Nanobody variants against a Microbacterium PTS EIIB domain

Target, the PTS EIIB type-3 domain-containing protein from Microbacterium sp.: MRILVICGAGASSTFVAQRLRSAAAASGVHVEVAAGTEDTLAGITEPVDIVLVGPHLESEFQRIRTVASAHESIAVLLPPDAFEDRDGSRILQLATAARAASVTE

Starting nanobody, numbered sequentially along the chain: QVQLQESGGGLVQAGGSLRLSCVASGRDFSKDIMVWFRQAPGKERKFVAAILGTETLYAESVKGRFTISRDNAKNTVHLQMNSLKPEDTAVYYCHSEDLRRYPHYWGKGTQVTVSS

Modelled complex:
């Protein structure tokens, strides 16, 4: 499963990506996680399954979702308390559930 | 009123050390991501280091030389810079991120100059 995490400017997407990798390793789930910005999403050249969107980008979420759909990626808005998830298990569960919902078979 | 104020910059010889501080005021920053960026003349701001709780991140160019830390009781974040190189010369900015809110806060910067 390929995941792109985007939060506005700064380091926040990198912290979320690091937690996702740790949770996946602890659960034996294979994920490839990248951290970036909206510009990263616009410039994707490889397939991305899930785009996790930081909660502070809620007002931009529909636009981000439209861009993600153009790349056949599913956008998920993270809950307001996303970075309180220290071990990343809740965030991983959100990504896994979104991927499962998109696979109708 | 939120303010971030950096201090501890200056002129130092290559191989030397400096300790930067950033004092945050106006609210509780204990749940924020606190970040150091730097900007060399004519270049874009670049990420240096970040801390969230006890988790830390470093740019590859500073790993092993710089250490970020925080003192939540004083709303202060520090950057210990060791083994300084001339390429570390820049204005260093303190930055805070709250993922639940959308204006970010920036300090005014402190100059670090490393002479060879």
């Amino acid at each position: 499963m390929r995941i792109l995490v985007i939060c506005g400017a700064g380091a926040s997407s990198t912290f979320v990506a690091q937690r996702l990798r740790s949770a996946a390793a602890a659960s034996g789930v294979h994920v490839e996680v990248a951290a970036g910005t909206e510009d990263t999403l616009a410039g994707i050249t490889e397939p991305v399954d899930i785009v996790l969107v930081g909660p502070h980008l809620e007002s931009e979420f529909q636009r981000i979702r439209t861009v993600a759909s153009a790349h056949e990626s599913i956008a998920v808005l993270l809950p307001p308390d996303a970075f309180e998830d220290r071990d990343g298990s809740r965030i991983l569960q959100l990504a896994t559930a979104a991927r499962a919902a998109s696979v109708t078979e | 009123q939120v303010q971030l104020q950096e201090s501890g910059g200056g002129l130092v010889q290559a191989g030397g050390s400096l300790r930067l501080s950033c004092v945050a005021s106006g609210r509780d920053f204990s749940k924020d991501i606190m970040v150091w960026f730097r900007q060399a003349p004519g270049k874009e701001r670049k990420f240096v280091a970040a801390i969230l709780g006890t988790e830390t991140l470093y740019a590859e160019s500073v790993k092993g030389r710089f250490t970020i830390s925080r003192d939540n009781a004083k709303n202060t974040v520090h950057l210990q810079m060791n083994s300084l190189k001339p390429e570390d010369t820049a204005v260093y900015y303190c930055h805070s991120e709250d993922l639940r809110r959308y204006p970010h806060y920036w300090g005014k910067g402190t100059q670090v100059t490393v002479s060879s």

All structures, and all gains, losses and unchanged outcomes described here, were computed rather than measured.

Variant 1. The CDR3 mutation p.Glu97Gln was predicted to diminish binding. In the starting design, the binder's Glu97 formed hydrogen bonds with both the side chain and the backbone of target Ser12. With glutamine, the complex could not be modelled reliably. The two side chains are similar in size, so the negative charge probably mattered: a carboxylate is a strong hydrogen-bond acceptor, well suited to a serine hydroxyl and a backbone amide. Glu97 was retained.

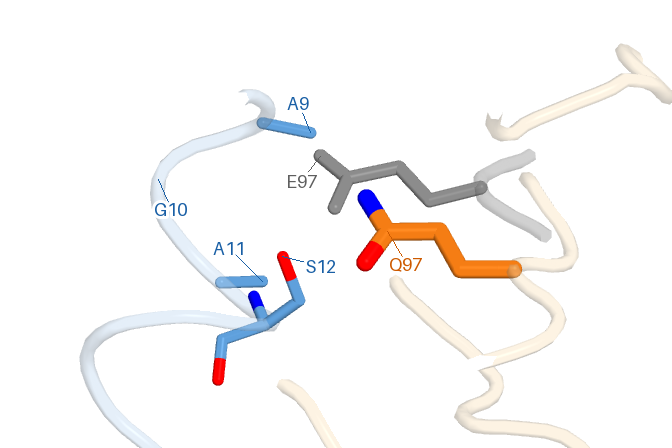
The p.Glu97Gln site near target Ala9, Gly10, Ala11 and Ser12, with the old side chain in gray, the new one in orange and target residues in blue. In every panel, a dashed line is a polar contact in that particular model; the description keeps to bonds found in a majority of the models.

Variant 2. With p.Leu99Phe, also in CDR3, the nanobody was expected to be a stronger binder. Leu99 had rested against target Cys7, Ser12, Pro55 and Phe83 and hydrogen-bonded through its backbone to target His56. Phenylalanine preserved all of this and also reached Val16, Gly54, Leu78 and Ala82. The larger ring apparently filled a mostly hydrophobic pocket that leucine had only partly occupied. This became the best design so far.

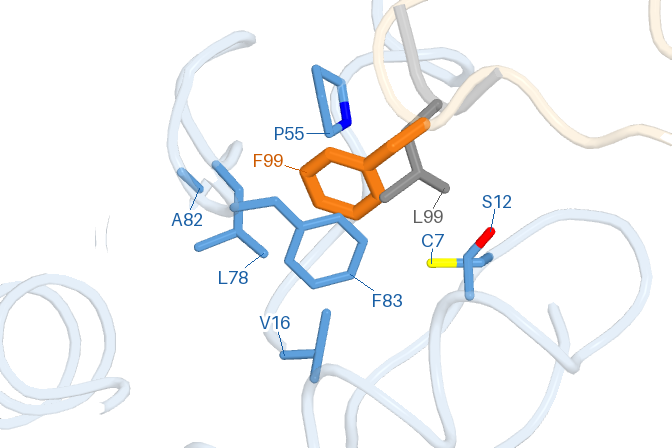
The p.Leu99Phe mutation among target Cys7, Ser12, Val16, Pro55, Leu78, Ala82 and Phe83.

Variant 3. Reversing the neighbouring CDR3 charge with p.Arg100Asp gave a predicted loss against the best design so far. Arg100 had lain against target Pro80, whereas the aspartate variant had no dependable binding pose. Aspartate lacks the long aliphatic stem that can cover a proline ring, and its charge may be unwelcome near the target's acidic Asp81 and Glu84. The mutation was dropped.

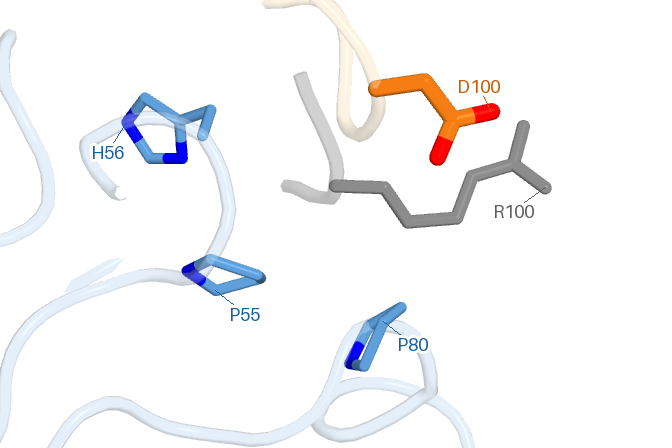
The p.Arg100Asp site with target Pro55, His56 and Pro80.

Variant 4. The CDR3 mutation p.Arg101Lys left predicted binding essentially unchanged. Arginine only grazed target His56, and lysine did the same. Exchanging one long, positive side chain for another at the edge of the interface seemed to matter little, and Arg101 stayed.

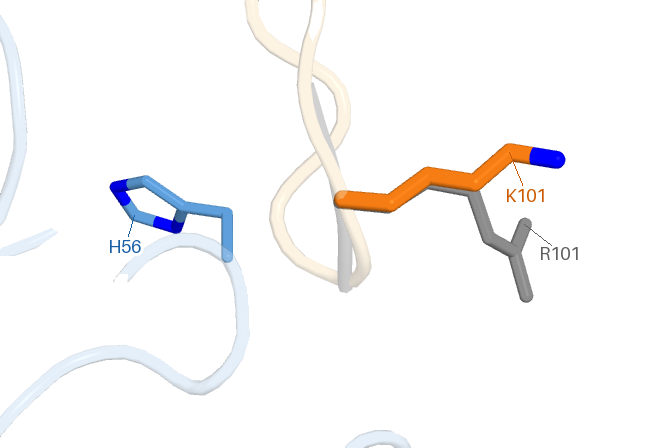
The p.Arg101Lys mutation beside target His56.

Variant 5. The CDR1 pair p.Lys31Gly/p.Ile33Tyr was expected to make a much weaker binder. Lys31 had no consistent contact with the target, but Ile33 fitted against target Ser12, Phe15 and Phe83. No reliable complex emerged for the double mutant. Tyrosine may have been too bulky for that space, or glycine may have loosened the loop; their effects could not be separated. Neither was kept.

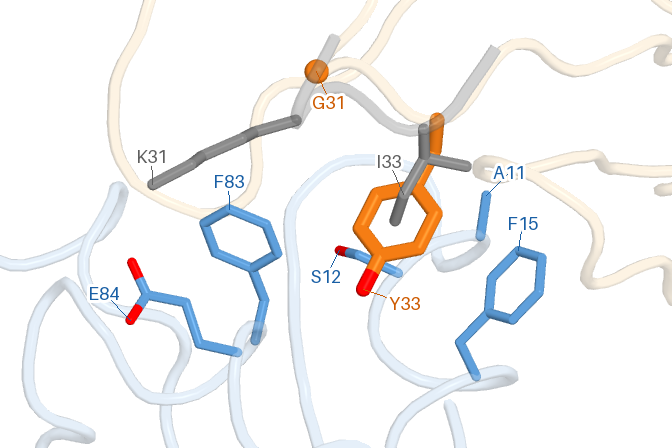
The p.Lys31Gly/p.Ile33Tyr sites with target Ala11, Ser12, Phe15, Phe83 and Glu84.

Variant 6. In CDR2, p.Leu57Thr was predicted to boost binding greatly. The binder's Leu57 had packed against Thr14, Phe15 and Gln18 on a target helix. Threonine still packed against Thr14 and Phe15, and added a hydrogen bond to Thr14. Nearby, framework Phe47 gained contact with target Ala11 and Thr14, and the backbone of binder Thr56 bonded to Gln18. Meanwhile, Glu97 lost its packing against target Ala11, and Phe99 its contact with Leu78. A smaller side chain bearing a hydroxyl plausibly suited this partly polar helix face and let the nanobody settle against it. The variant became the best design so far.

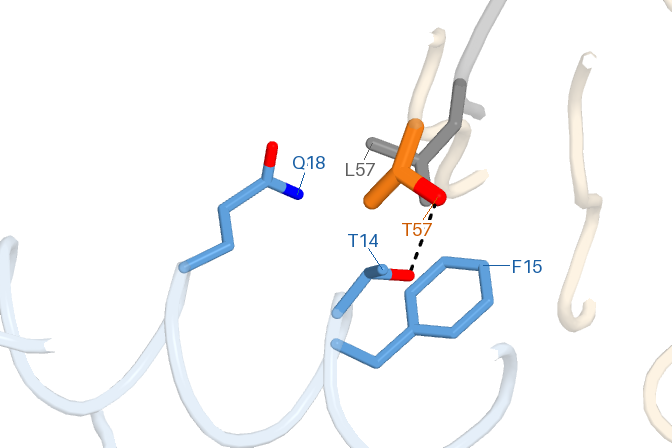
The p.Leu57Thr mutation facing target Thr14, Phe15 and Gln18.

Variant 7. No appreciable change in binding was predicted for p.Thr56His in CDR2. The backbone hydrogen bond from binder Thr56 to target Gln18 disappeared, and histidine merely brushed Phe15 and Gln18. That bond therefore seemed dispensable, and was unlikely to be the main source of the preceding predicted gain. Histidine was not adopted in this round.

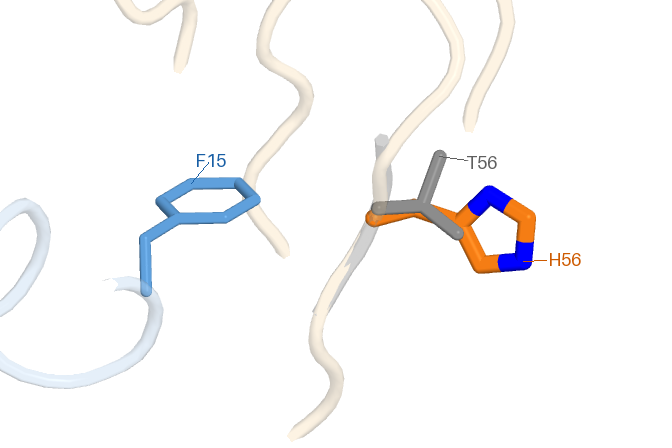
The p.Thr56His mutation near target Phe15.

Variant 8. A large predicted loss followed p.Leu52Pro/p.Asp98Asn, in CDR2 and CDR3 respectively. Proline contacted target Phe15 and Phe83 as leucine had, and residue 98 remained in marginal contact with target His56. The changes lay elsewhere. Binder Ile33 lost Phe15, Phe47 lost Thr14, and Thr56 lost its bond to Gln18. New contacts joined binder Thr57 to Gln18 by a hydrogen bond, His95 to Ala9 by packing, and Arg100 to Glu84 by a salt bridge. Proline's constrained backbone may have distorted CDR2, although removing the Asp98 charge could also have contributed. Both mutations were discarded.

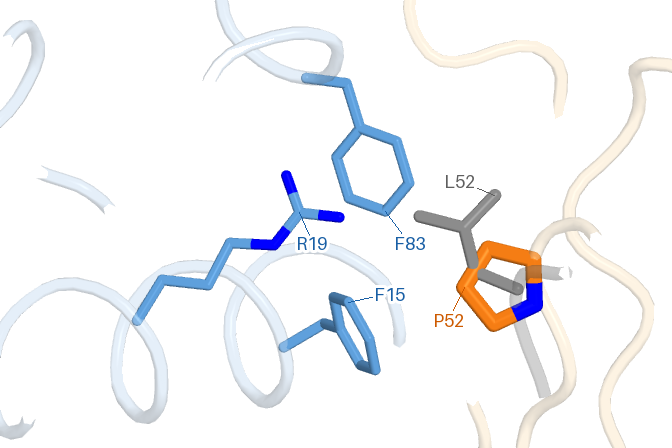
The p.Leu52Pro mutation with target Phe15, Arg19 and Phe83.

Variant 9. With the CDR2 mutation p.Gly53Arg, the nanobody was expected to bind about as well as the best design so far. Neither glycine nor arginine made lasting contact with the target, suggesting that the added side chain stayed in solvent. Gly53 was left in place.

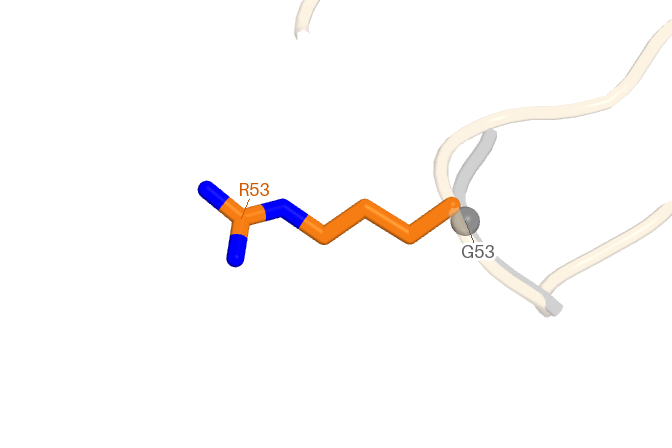
The p.Gly53Arg site, with no target residue close enough to be drawn.

Variant 10. The CDR2 mutation p.Thr57Val was predicted to diminish binding. Valine packed against target Thr14, Phe15 and Gln18 but could not hydrogen-bond to Thr14, and the backbone bond from binder Thr56 to Gln18 also went. Valine has nearly the shape of threonine, with a methyl in place of the hydroxyl. Together with the leucine comparison, this pointed to the hydroxyl as an important part of threonine's advantage. Thr57 was retained.

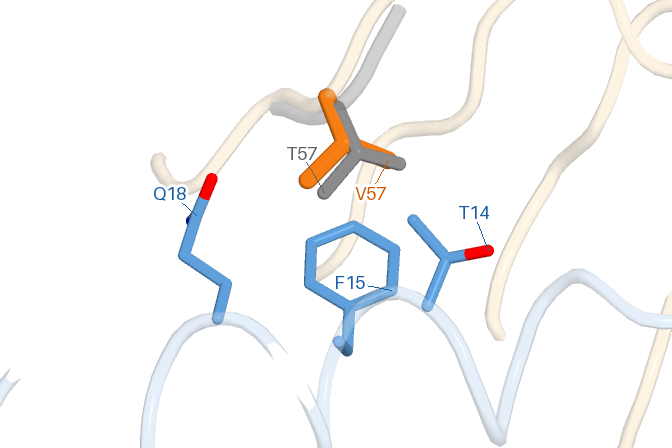
The p.Thr57Val mutation against target Thr14, Phe15 and Gln18.

Variant 11. Introducing p.Ala50Phe/p.Ile51Gly into CDR2 produced a large predicted loss. Binder Ala50 had sat directly against target Phe15, which Ile51 touched only lightly. The mutant could not be placed on the target with confidence. A ring at position 50 may have crowded Phe15, while glycine at 51 may have removed support for the loop. Either could account for the result, and neither was carried forward.

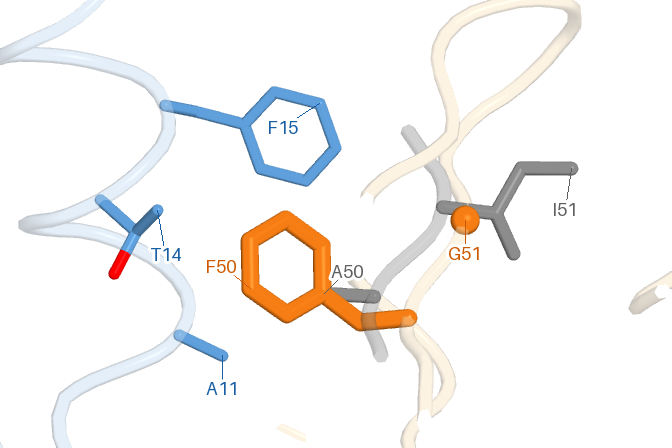
The p.Ala50Phe/p.Ile51Gly sites with target Ala11, Thr14 and Phe15.

Variant 12. The combination p.Thr56Ile/p.Arg100Lys, spanning CDR2 and CDR3, was neutral for predicted binding. Like histidine before it, Ile56 lost the backbone bond to target Gln18 and only skimmed Phe15 and Gln18. Lys100 maintained the packing against target Pro80 and added a hydrogen bond between its backbone and that of target His56. Set beside the aspartate result, this was consistent with position 100 favoring a long, positive side chain. The best design so far did not change.

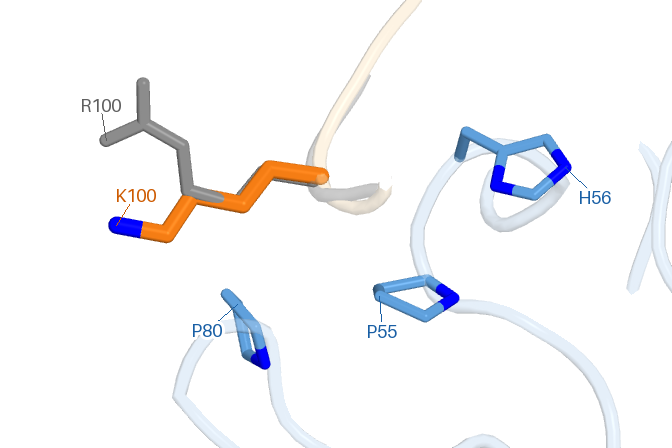
The p.Arg100Lys mutation with target Pro55, His56 and Pro80.

Variant 13. The CDR2 double mutant p.Leu52Trp/p.Thr57Ser was expected to be a weaker binder. Tryptophan kept leucine's contacts with target Phe15 and Phe83 and extended to Arg19. Serine still touched Phe15, but left Thr14 and hydrogen-bonded to Gln18 instead. Binder Phe47 came away from Ala11 and Thr14, and Thr56 lost its bond to Gln18. Threonine's methyl may help aim its hydroxyl at Thr14, or the bulky tryptophan may have displaced the loop. The pair was set aside.

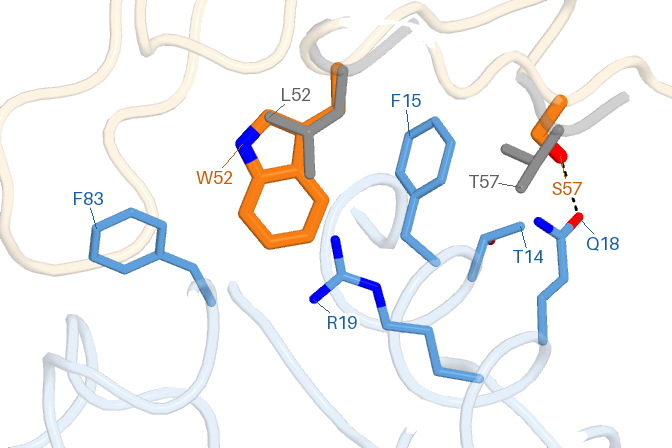
The p.Leu52Trp/p.Thr57Ser mutations with target Thr14, Phe15, Gln18, Arg19 and Phe83.

Variant 14. Shortening a CDR2 side chain with p.Glu55Asp led to a predicted loss. Binder Glu55 had packed against target Phe15, hydrogen-bonded to Gln18 and formed a salt bridge with Arg19. Aspartate kept Phe15 and Arg19 and added a salt bridge to Arg86, but lost Gln18. Binder Phe99 regained Leu78, while Phe47 lost Ala11 and Thr14, and Thr56 its bond to Gln18. The shorter acid may have pulled the nanobody out of its preferred position, at a cost the extra salt bridge did not repay. Glu55 stayed.

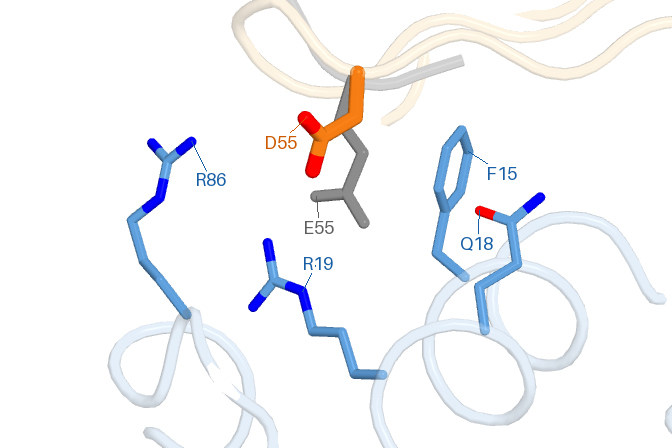
The p.Glu55Asp mutation with target Phe15, Gln18, Arg19 and Arg86.

Variant 15. Together, p.Val35Ala/p.Thr56His, in CDR1 and CDR2, were predicted to boost binding. Val35 had packed against target Ala11, which alanine hardly reached. Binder His56 again gave up the backbone bond to Gln18 and made only light contact with Phe15 and Gln18. Elsewhere, binder His95 and framework Trp106 gained packing against target Ala9, and Phe99 recovered Leu78. Since p.Thr56His alone had been neutral in the same background, the predicted gain probably came from Ala35, alone or in concert with histidine. Trimming the side chain may have let the target's Ala9 loop nestle closer. With both mutations, this became the best design so far.

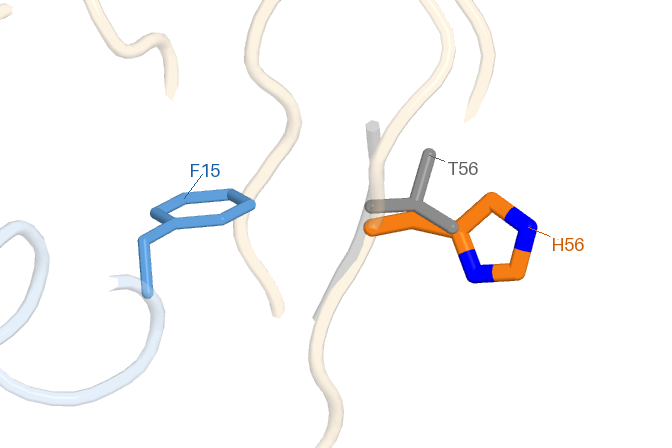
The p.Thr56His mutation beside target Phe15.

Variant 16. In this new background, p.Gly53Arg had no clear effect on predicted binding. Glycine made no persistent contact, whereas the CDR2 arginine now came close to target Arg86. The like charges carried no evident penalty, perhaps because both flexible side chains could remain solvated. Gly53 was kept.

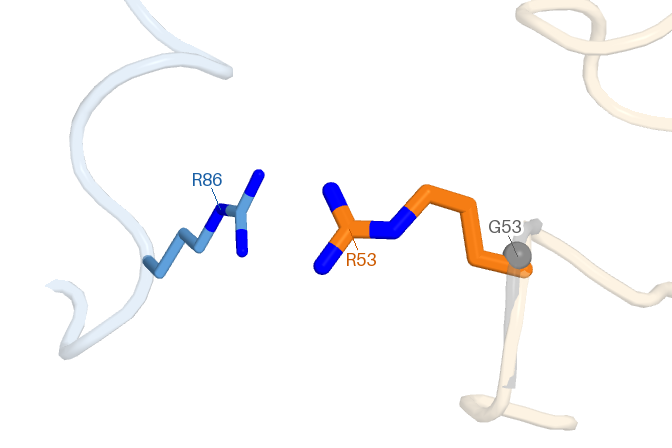
The p.Gly53Arg mutation near target Arg86.

Variant 17. The pair p.Glu55Ile/p.Arg100Tyr, in CDR2 and CDR3, was expected to yield a far weaker binder. Isoleucine still packed against target Phe15 but could not form the salt bridge with Arg19. Tyrosine kept Pro80, added packing against Pro55 and Phe83, and hydrogen-bonded to the Phe83 backbone, while the adjacent binder Phe99 lost Leu78. The missing salt bridge was a plausible cause, but tyrosine also removed a positive charge and may have disturbed Phe99. Neither mutation was adopted.

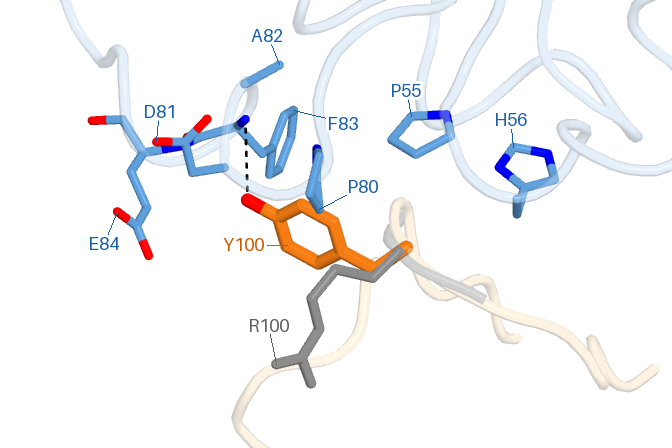
The p.Arg100Tyr mutation with target Pro55, His56, Pro80, Asp81, Ala82, Phe83 and Glu84.

The best design overall was variant 15, carrying p.Val35Ala/p.Thr56His/p.Leu57Thr/p.Leu99Phe. It was expected to be a much stronger binder than the starting nanobody, and its interface was modelled with confidence.

Final sequence: QVQLQESGGGLVQAGGSLRLSCVASGRDFSKDIMAWFRQAPGKERKFVAAILGTEHTYAESVKGRFTISRDNAKNTVHLQMNSLKPEDTAVYYCHSEDFRRYPHYWGKGTQVTVSS

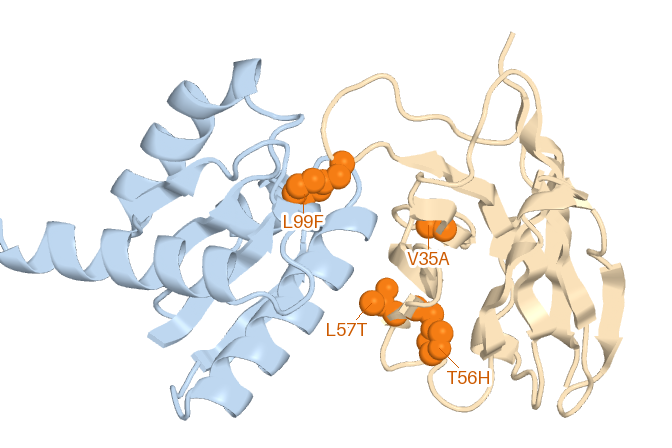
The whole final complex, with the target in pale blue, the binder in pale orange and side chains that differ from the start as orange spheres.

The predictions favor a binder anchored by two CDR3 residues: an aromatic Phe99 in the pocket lined by target Val16, Pro55, Leu78, Ala82 and Phe83, and a charged Glu97 hydrogen-bonded to Ser12. Along the target helix, they favor Thr57, whose hydroxyl meets Thr14, and Glu55, which spans Phe15 to pair with Arg19. Compact hydrophobic side chains at binder positions 33, 50 and 52 surround target Phe15, while framework Phe37, Phe47 and Trp106 cover Ala9, Ala11 and Thr14. A small residue appears to suit position 35, and a long, positive one position 100. Positions 53, 56 and 101 tolerated the substitutions tried.

The predictions argue against neutralizing Glu97, shortening Glu55, putting aspartate at 100 or using a purely hydrophobic side chain at 57. Bulky rings at 33, 50 or 52, proline at 52 and removal of the charge at 55 also look unfavorable, though each was tested only alongside another mutation. Additional contacts were not enough for a predicted gain when existing ones around the target helix were given up.